Fitting a minibinder to a Perkinsus molybdopterin synthase subunit

A tryptophan sits on a strand of the molybdopterin synthase catalytic subunit from Perkinsus, offering a broad, flat ring near lysines, glutamates and a methionine. This patch is the target for an 81-residue minibinder, changed here one substitution at a time. Every structure and binding outcome below is predicted, and none is measured.

Target sequence: MDASSIHISLTHSPLDASAAVEFVTTASGGRAGGVSSFVGVTRRDEGSWKGERVEYLVYEAHESMAEKKMLEIVTTLAAPARHPVLAVYASHRLGRVNVGEASIIITAASVHRRAAIDFVSEAIDLLKAEVPVWKKEVYVSEEGEPSSGLWKENAEWRPDRLGTRTKP

Starting binder: MKAKLIKRGKSEGIDKILFEFENGSVLFSMFDLDDPNKVYAVYLLLPSGELVSKTEETKEKFAAAHAEGIEDLRKAVEEVL

Modelled complex:
């Protein structure tokens, strides 16, 4: 259970699920009998706008903060008393992720299948809830207009009471 | 200490904001703009590289790490408006 058995990355390159499985299998030193993986993939109907088709997603993050938060989550969940996994691979793609392409891969290896399955199931929920990323949805017009997908702007800065919300 | 808004936006129904302080610290928060009692996360990345996440166990450590920056955070938020 050392740093060489954990891979965490944020990357602008396409994700490779086979590389993730190979990493955890190799890092497990022949001790793994189970490998579990979750691959999050962009769906055409992912969007929050009714009747709109998503052309692609754009993910953005403060990379150092996001990477450290991912590592914190993985190491906390990989505690032997919690999930006795042998190796973990977690990677999030940044930038443009087309329909059918992966935005996140979480893969774990364990001696027997249950630990890896349960680890991955809990990890994806925590990663989605806690890792500081923004997801922007880019849409295609109803009529399939050439390359002119609709930008659905995430909210610009709105007046808020951040100081009052956190209580001085 | 001055803070600079680096990014804000809503993602999956959650408001998210990122500030950078002039000492190099970075603050991230997830919250509900329409509900002042719903702050889902506050993270501080210190210049040392240490990440401090606000929890019940760390709230005093987190508050101490932010003591000198509280005024600047409010200024940075107001200047973006």
């Amino acid at each position: 259970m050392d740093a060489s058995s954990i891979h965490i990355s944020l990357t602008h390159s396409p994700l490779d699920a086979s590389a993730a499985v190979e990493f955890v299998t190799t890092a497990s030193g022949g001790r793994a009998g189970g490998v579990s993986s979750f691959v999050g993939v962009t769906r055409r109907d992912e969007g929050s706008w009714k009747g709109e088709r998503v052309e692609y997603l754009v993910y953005e993050a403060h990379e150092s903060m996001a990477e450290k938060k991912m590592l914190e989550i993985v190491t906390t969940l990989a505690a032997p008393a919690r999930h006795p996994v042998l190796a973990v691979y977690a990677s999030h793609r940044l930038g443009r992720v087309n329909v059918g392409e992966a935005s996140i891969i979480i893969t774990a290896a364990s001696v027997h299948r249950r630990a890896a399955i349960d680890f991955v199931s809990e990890a994806i929920d925590l990663l989605k809830a806690e890792v500081p990323v923004w997801k922007k949805e880019v849409y295609v017009s109803e009529e399939g207009e050439p390359s002119s997908g609709l930008w659905k702007e995430n909210a610009e800065w709105r007046p808020d009471r951040l100081g009052t919300r956190t209580k001085p | 200490m001055k803070a600079k808004l680096i990014k804000r936006g809503k993602s999956e129904g959650i408001d998210k904001i990122l500030f950078e302080f002039e000492n190099g610290s970075v603050l991230f928060s997830m919250f509900d703009l329409d509900d002042p009692n719903k702050v889902y996360a506050v993270y501080l990345l210190l210049p040392s590289g240490e990440l401090v996440s606000k929890t019940e166990e760390t709230k005093e450590k987190f508050a101490a790490a932010h003591a000198e920056g509280i005024e600047d955070l409010r200024k940075a938020v107001e200047e973006v408006l």

The tryptophan is the target's Trp134, and the starting binder surrounds it with Lys7, Ser11, Lys16, Leu18 and Phe28. Further across the binder's strands, Tyr43, Leu45 and Leu51 meet a target helix carrying Met65, Lys68 and Lys69. Each mutant is made from, and compared with, the parent sequence, meaning the best design so far.

The predicted binding call for p.Ser53Asn is a gain. Serine, on the binder's fifth strand, hydrogen-bonds to target Lys69, whereas asparagine has no steady partner. The binder shifts, and its Tyr43 stops packing against target Glu130 and Pro132. These lost contacts do not explain the gain, but Asn53 is carried forward.

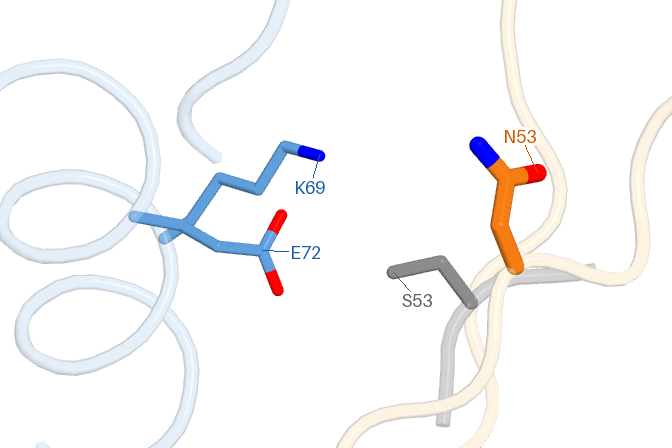
The p.Ser53Asn site, with the old side chain in gray, the new one in orange, and target Lys69 and Glu72 in blue. The close-ups each come from a single predicted structure, whose polar contacts are dashed; some don't hold up in repeat predictions, and the text doesn't count them.

The computed outcome for p.Arg8Gln, set against the parent sequence, is a large loss. Arginine on the first strand only grazes target Trp134, Trp157 and Arg158, and glutamine grazes just Trp134. The cost may be indirect, since the binder moves and its Tyr43 trades a hydrogen bond to the target's Glu130 backbone for one to Lys69.

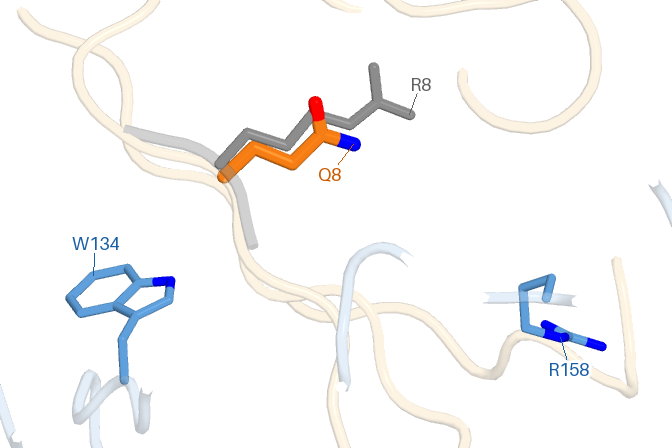
The p.Arg8Gln site beside target Trp134 and Arg158.

Carrying p.Leu18Tyr, the design is predicted to be a far weaker binder than the parent sequence. Leucine on the second strand nestles against target His62 and Trp134. The mutant cannot be placed reliably, so its contacts are unknown, but a larger ring with a polar tip plausibly does not fit here.

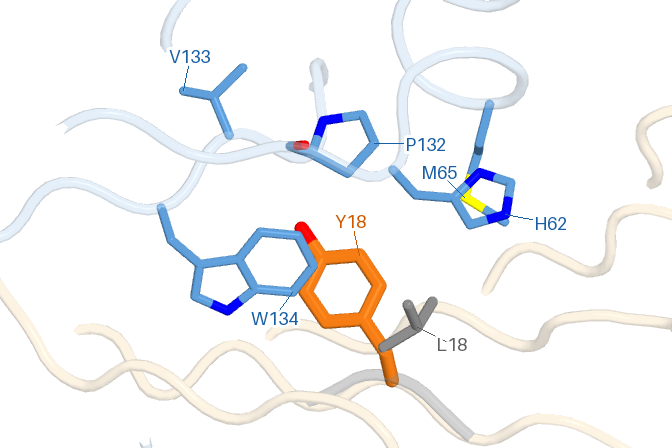
The p.Leu18Tyr mutant laid onto the parent's pose, with target His62, Met65, Pro132 and Trp134.

After p.Lys7Pro, the binder is expected to hold the target much more loosely. Lysine on the first strand forms a salt bridge with target Glu60 and lies against Trp134 and Trp157, while proline merely brushes Glu60. Proline also lacks the backbone NH used in strand pairing, which may contribute to a shift that breaks the hydrogen bonds from binder Lys16 and Tyr43 to the target backbone at Val133 and Glu130.

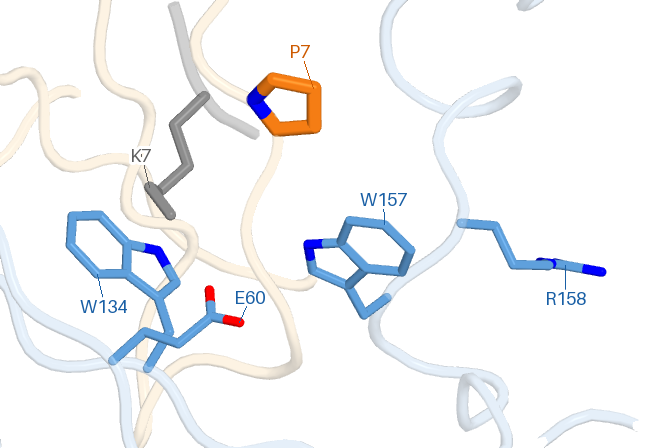
The p.Lys7Pro site with target Glu60, Trp134 and Trp157.

Under p.Glu12Asp, the modelled affinity moves upward. This binder loop residue keeps its salt bridge to target Lys135, while the like charge beside it changes from target Glu46 to Glu137. Aspartate is one carbon shorter and may hold the bridge in a better geometry. Asp12 joins Asn53 in the parent sequence.

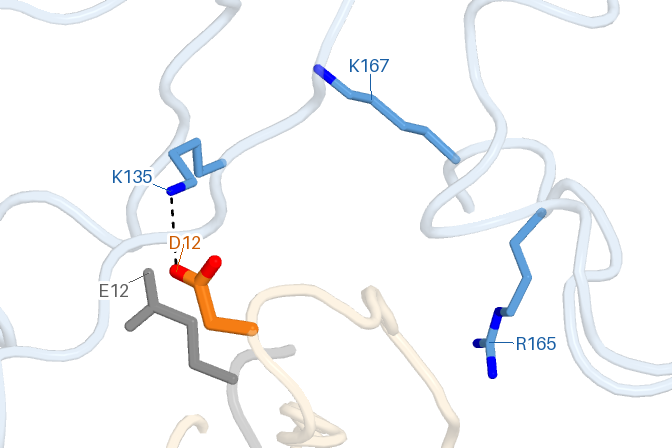
The p.Glu12Asp site with target Lys135, Arg165 and Lys167.

For p.Asp12Met, the predicted call is a large loss. Uncharged methionine gives up the salt bridge for faint contact with target Ser48, Lys135 and Glu137, and binder Met30 comes away from target Glu130. The missing charge pair is the likeliest cause.

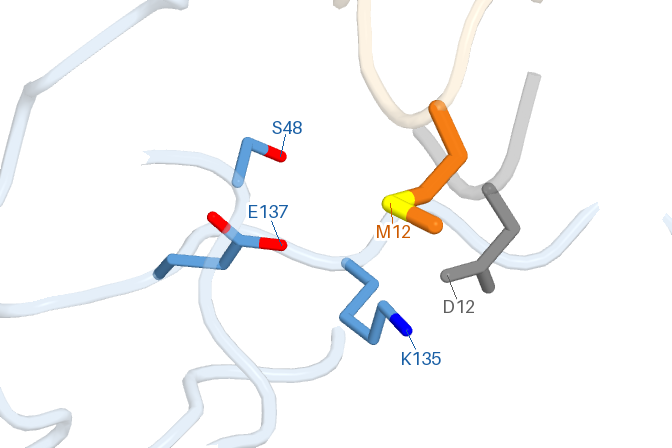
The p.Asp12Met site among target Ser48, Lys135 and Glu137.

Compared with the parent sequence, the computed outcome for p.Leu5Tyr is a large loss. Neither side chain at this first-strand position keeps a steady hold on the target. The binder settles differently, but the contacts offer no explanation for the drop.

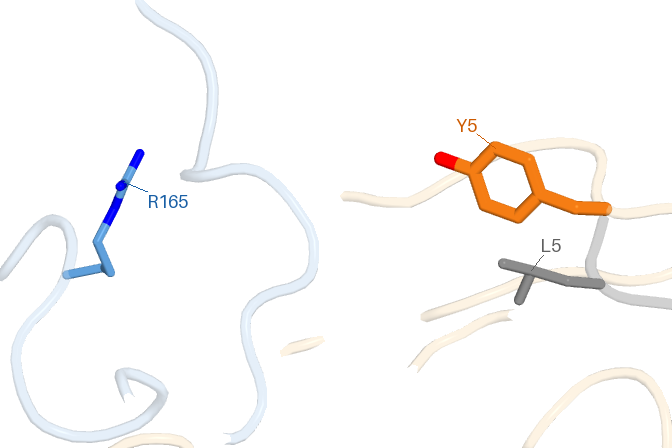
The p.Leu5Tyr site with target Arg165.

With p.Asp12Tyr, the design is expected to be a much weaker binder. Tyrosine only skims target Lys135, where aspartate forms a salt bridge, and binder Tyr43 loses both its contact with target Met65 and its bond to the Glu130 backbone. Like the methionine result, this suggests that the loop needs a negative charge.

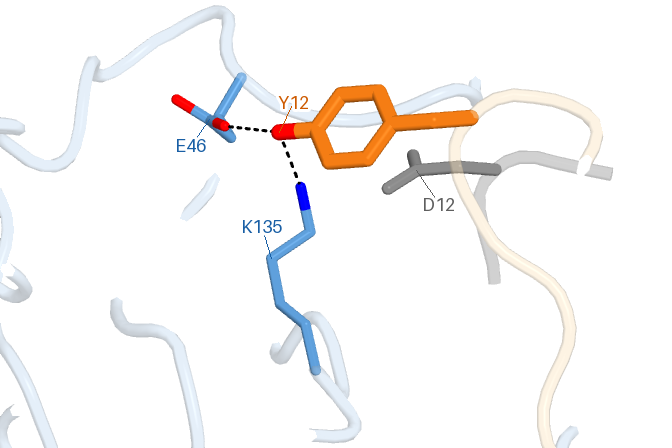
The p.Asp12Tyr site near target Glu46 and Lys135.

After p.Lys7Val, the modelled grip is far looser than that of the parent sequence. Valine suits a strand, rests against target Trp134 and Trp157, and removes a positive charge from beside target Lys136. It cannot pair with target Glu60, however. Proline also loses that salt bridge, so the charge pair probably matters more than packing alone.

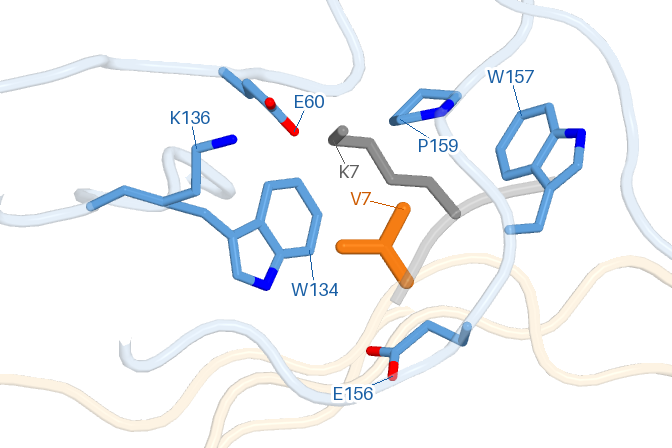
The p.Lys7Val site with target Glu60, Trp134, Lys136 and Trp157.

Under p.Leu5Phe, the predicted affinity moves downward, though less steeply than with tyrosine. Phenylalanine, like leucine, makes no lasting target contact, and binder Met30 slips off target Glu130. Both aromatic rings may disturb the binder's own packing, but the interface cannot confirm that.

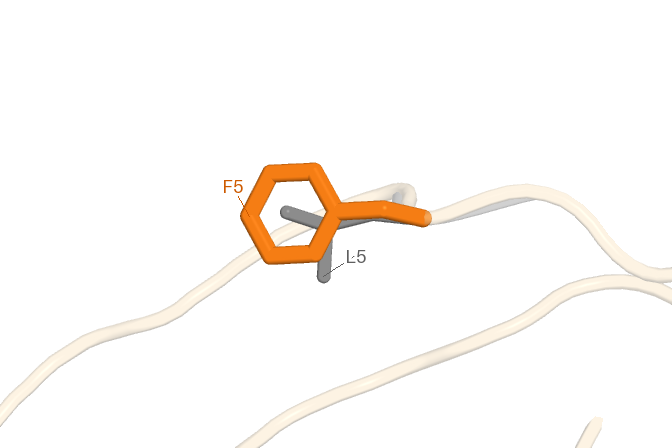
The p.Leu5Phe site, with the parent laid onto the mutant's pose and no target residue near enough to draw.

The computed binding call for p.Arg8Phe is a loss. Arginine makes glancing contact with target Trp134, and phenylalanine adds only an equally light touch on Trp157. Since glutamine also fares poorly, arginine's charge or reach may help in a way these sparse contacts do not reveal.

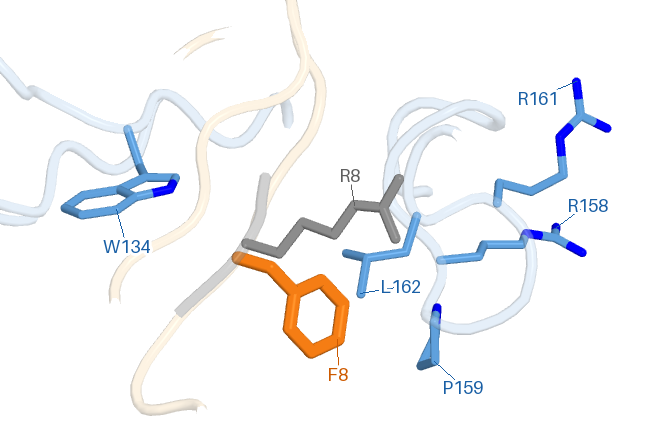
The p.Arg8Phe site with target Trp134, Arg158, Pro159 and Arg161.

The predicted outcome for p.Met30Phe, relative to the parent sequence, is a large loss. Methionine on the third strand leans on target Glu130, while phenylalanine spreads across Ala129, Glu130, Val131 and Pro132. Elsewhere, binder Val26 leaves target His62 and binder Tyr43 leaves target Met65. The rigid ring seems to gain local contact by levering the binder out of position.

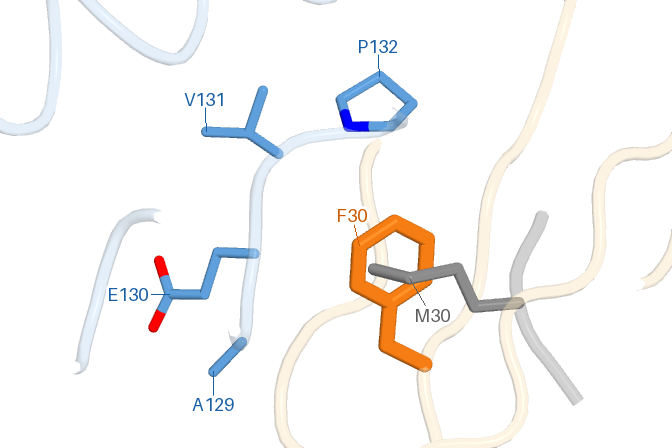
The p.Met30Phe site facing target Ala129, Glu130, Val131 and Pro132.

Carrying p.Tyr43Phe, the design is modelled as a far weaker binder. Tyrosine on the fourth strand lies against target Met65 and Lys69 and hydrogen-bonds to the Glu130 backbone. Phenylalanine touches Lys69 and Glu130 but loses the bond and the Met65 contact. Only a hydroxyl is removed, which points to that hydrogen bond as an anchor.

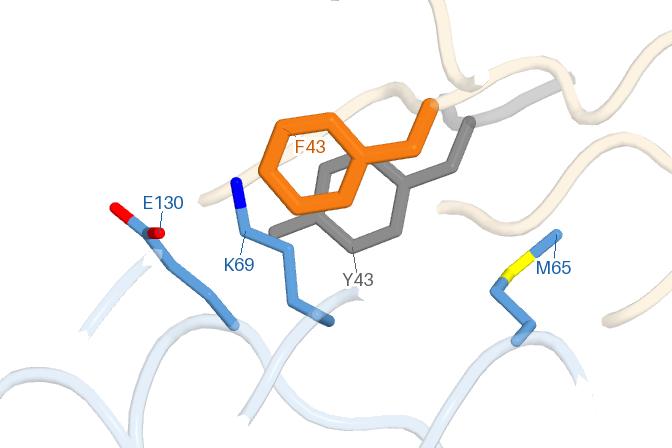
The p.Tyr43Phe site with target Met65, Lys69 and Glu130.

After p.Lys10Ile, the binder is predicted to hold on more loosely. Lysine on the first strand lightly touches target Lys135, Glu153 and Asn154, and isoleucine no longer reaches Glu153. A weak attraction to that glutamate may be lost, although such marginal contacts are thin evidence.

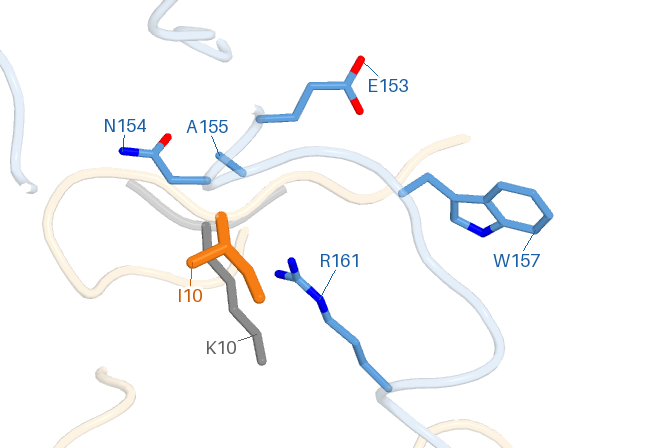
The p.Lys10Ile site near target Glu153, Asn154 and Trp157.

Under p.Met30Ser, the computed affinity rises. Methionine's packing against target Glu130 gives way to a hydrogen bond from serine to the Ala129 backbone. As the binder resettles, its Ile14 meets target Ala129 and its Lys16 gains hydrogen bonds to the target backbone at Lys128 and Val131. Binder Asp12 also moves clear of target Glu137, though some packing against target Glu60 and His62 is lost. A small polar side chain probably allows a closer approach than methionine or phenylalanine does, and Ser30 is kept.

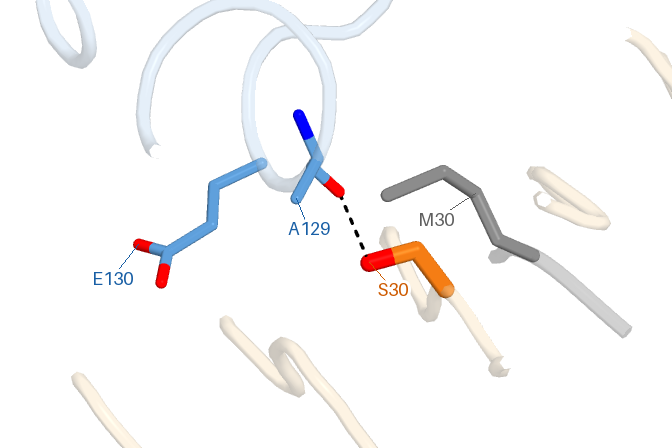
The p.Met30Ser site beside target Ala129 and Glu130.

The best design overall combines p.Glu12Asp, p.Met30Ser and p.Ser53Asn. It is predicted to bind far better than the starting binder, and its interface is modelled with confidence.

Final binder: MKAKLIKRGKSDGIDKILFEFENGSVLFSSFDLDDPNKVYAVYLLLPSGELVNKTEETKEKFAAAHAEGIEDLRKAVEEVL

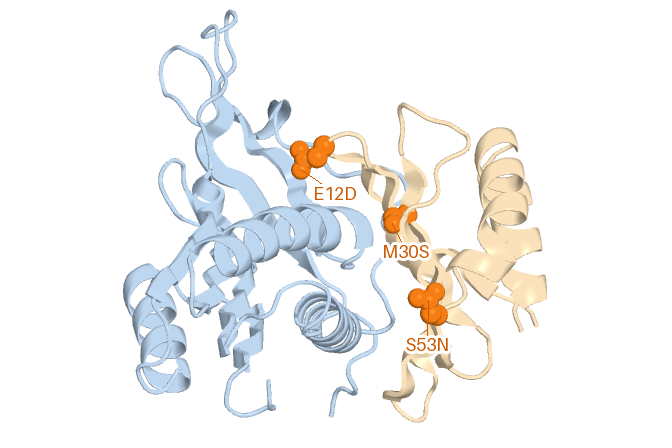
The whole final complex, with the target in pale blue, the binder in pale orange, and side chains that differ from the start as orange spheres.

Against this target, the predictions favor a sheet with a hydrophobic middle. Binder Leu18, Val26 and Phe28 together cover the target surface formed by His62, Met65, Pro132 and Trp134, while binder Leu45 and Leu51 lie along the target helix. Of these, only position 18 is tested, and it prefers leucine to tyrosine.

Around that middle, the predictions favor polar groups that reach the target's backbone: a tyrosine hydroxyl at binder position 43, a small serine at 30 and, judging from contacts alone, a lysine at 16. They also favor matched charges, with lysine at binder position 7 facing target Glu60 and an acid at 12, preferably aspartate, facing target Lys135. For less visible reasons, the binder does best with Leu5, Arg8, Lys10 and Asn53. The changes to avoid are neutralizing either salt bridge, removing the hydroxyl at 43, and placing aromatic rings at binder positions 5, 8, 12, 18 or 30, even where a ring touches more of the target.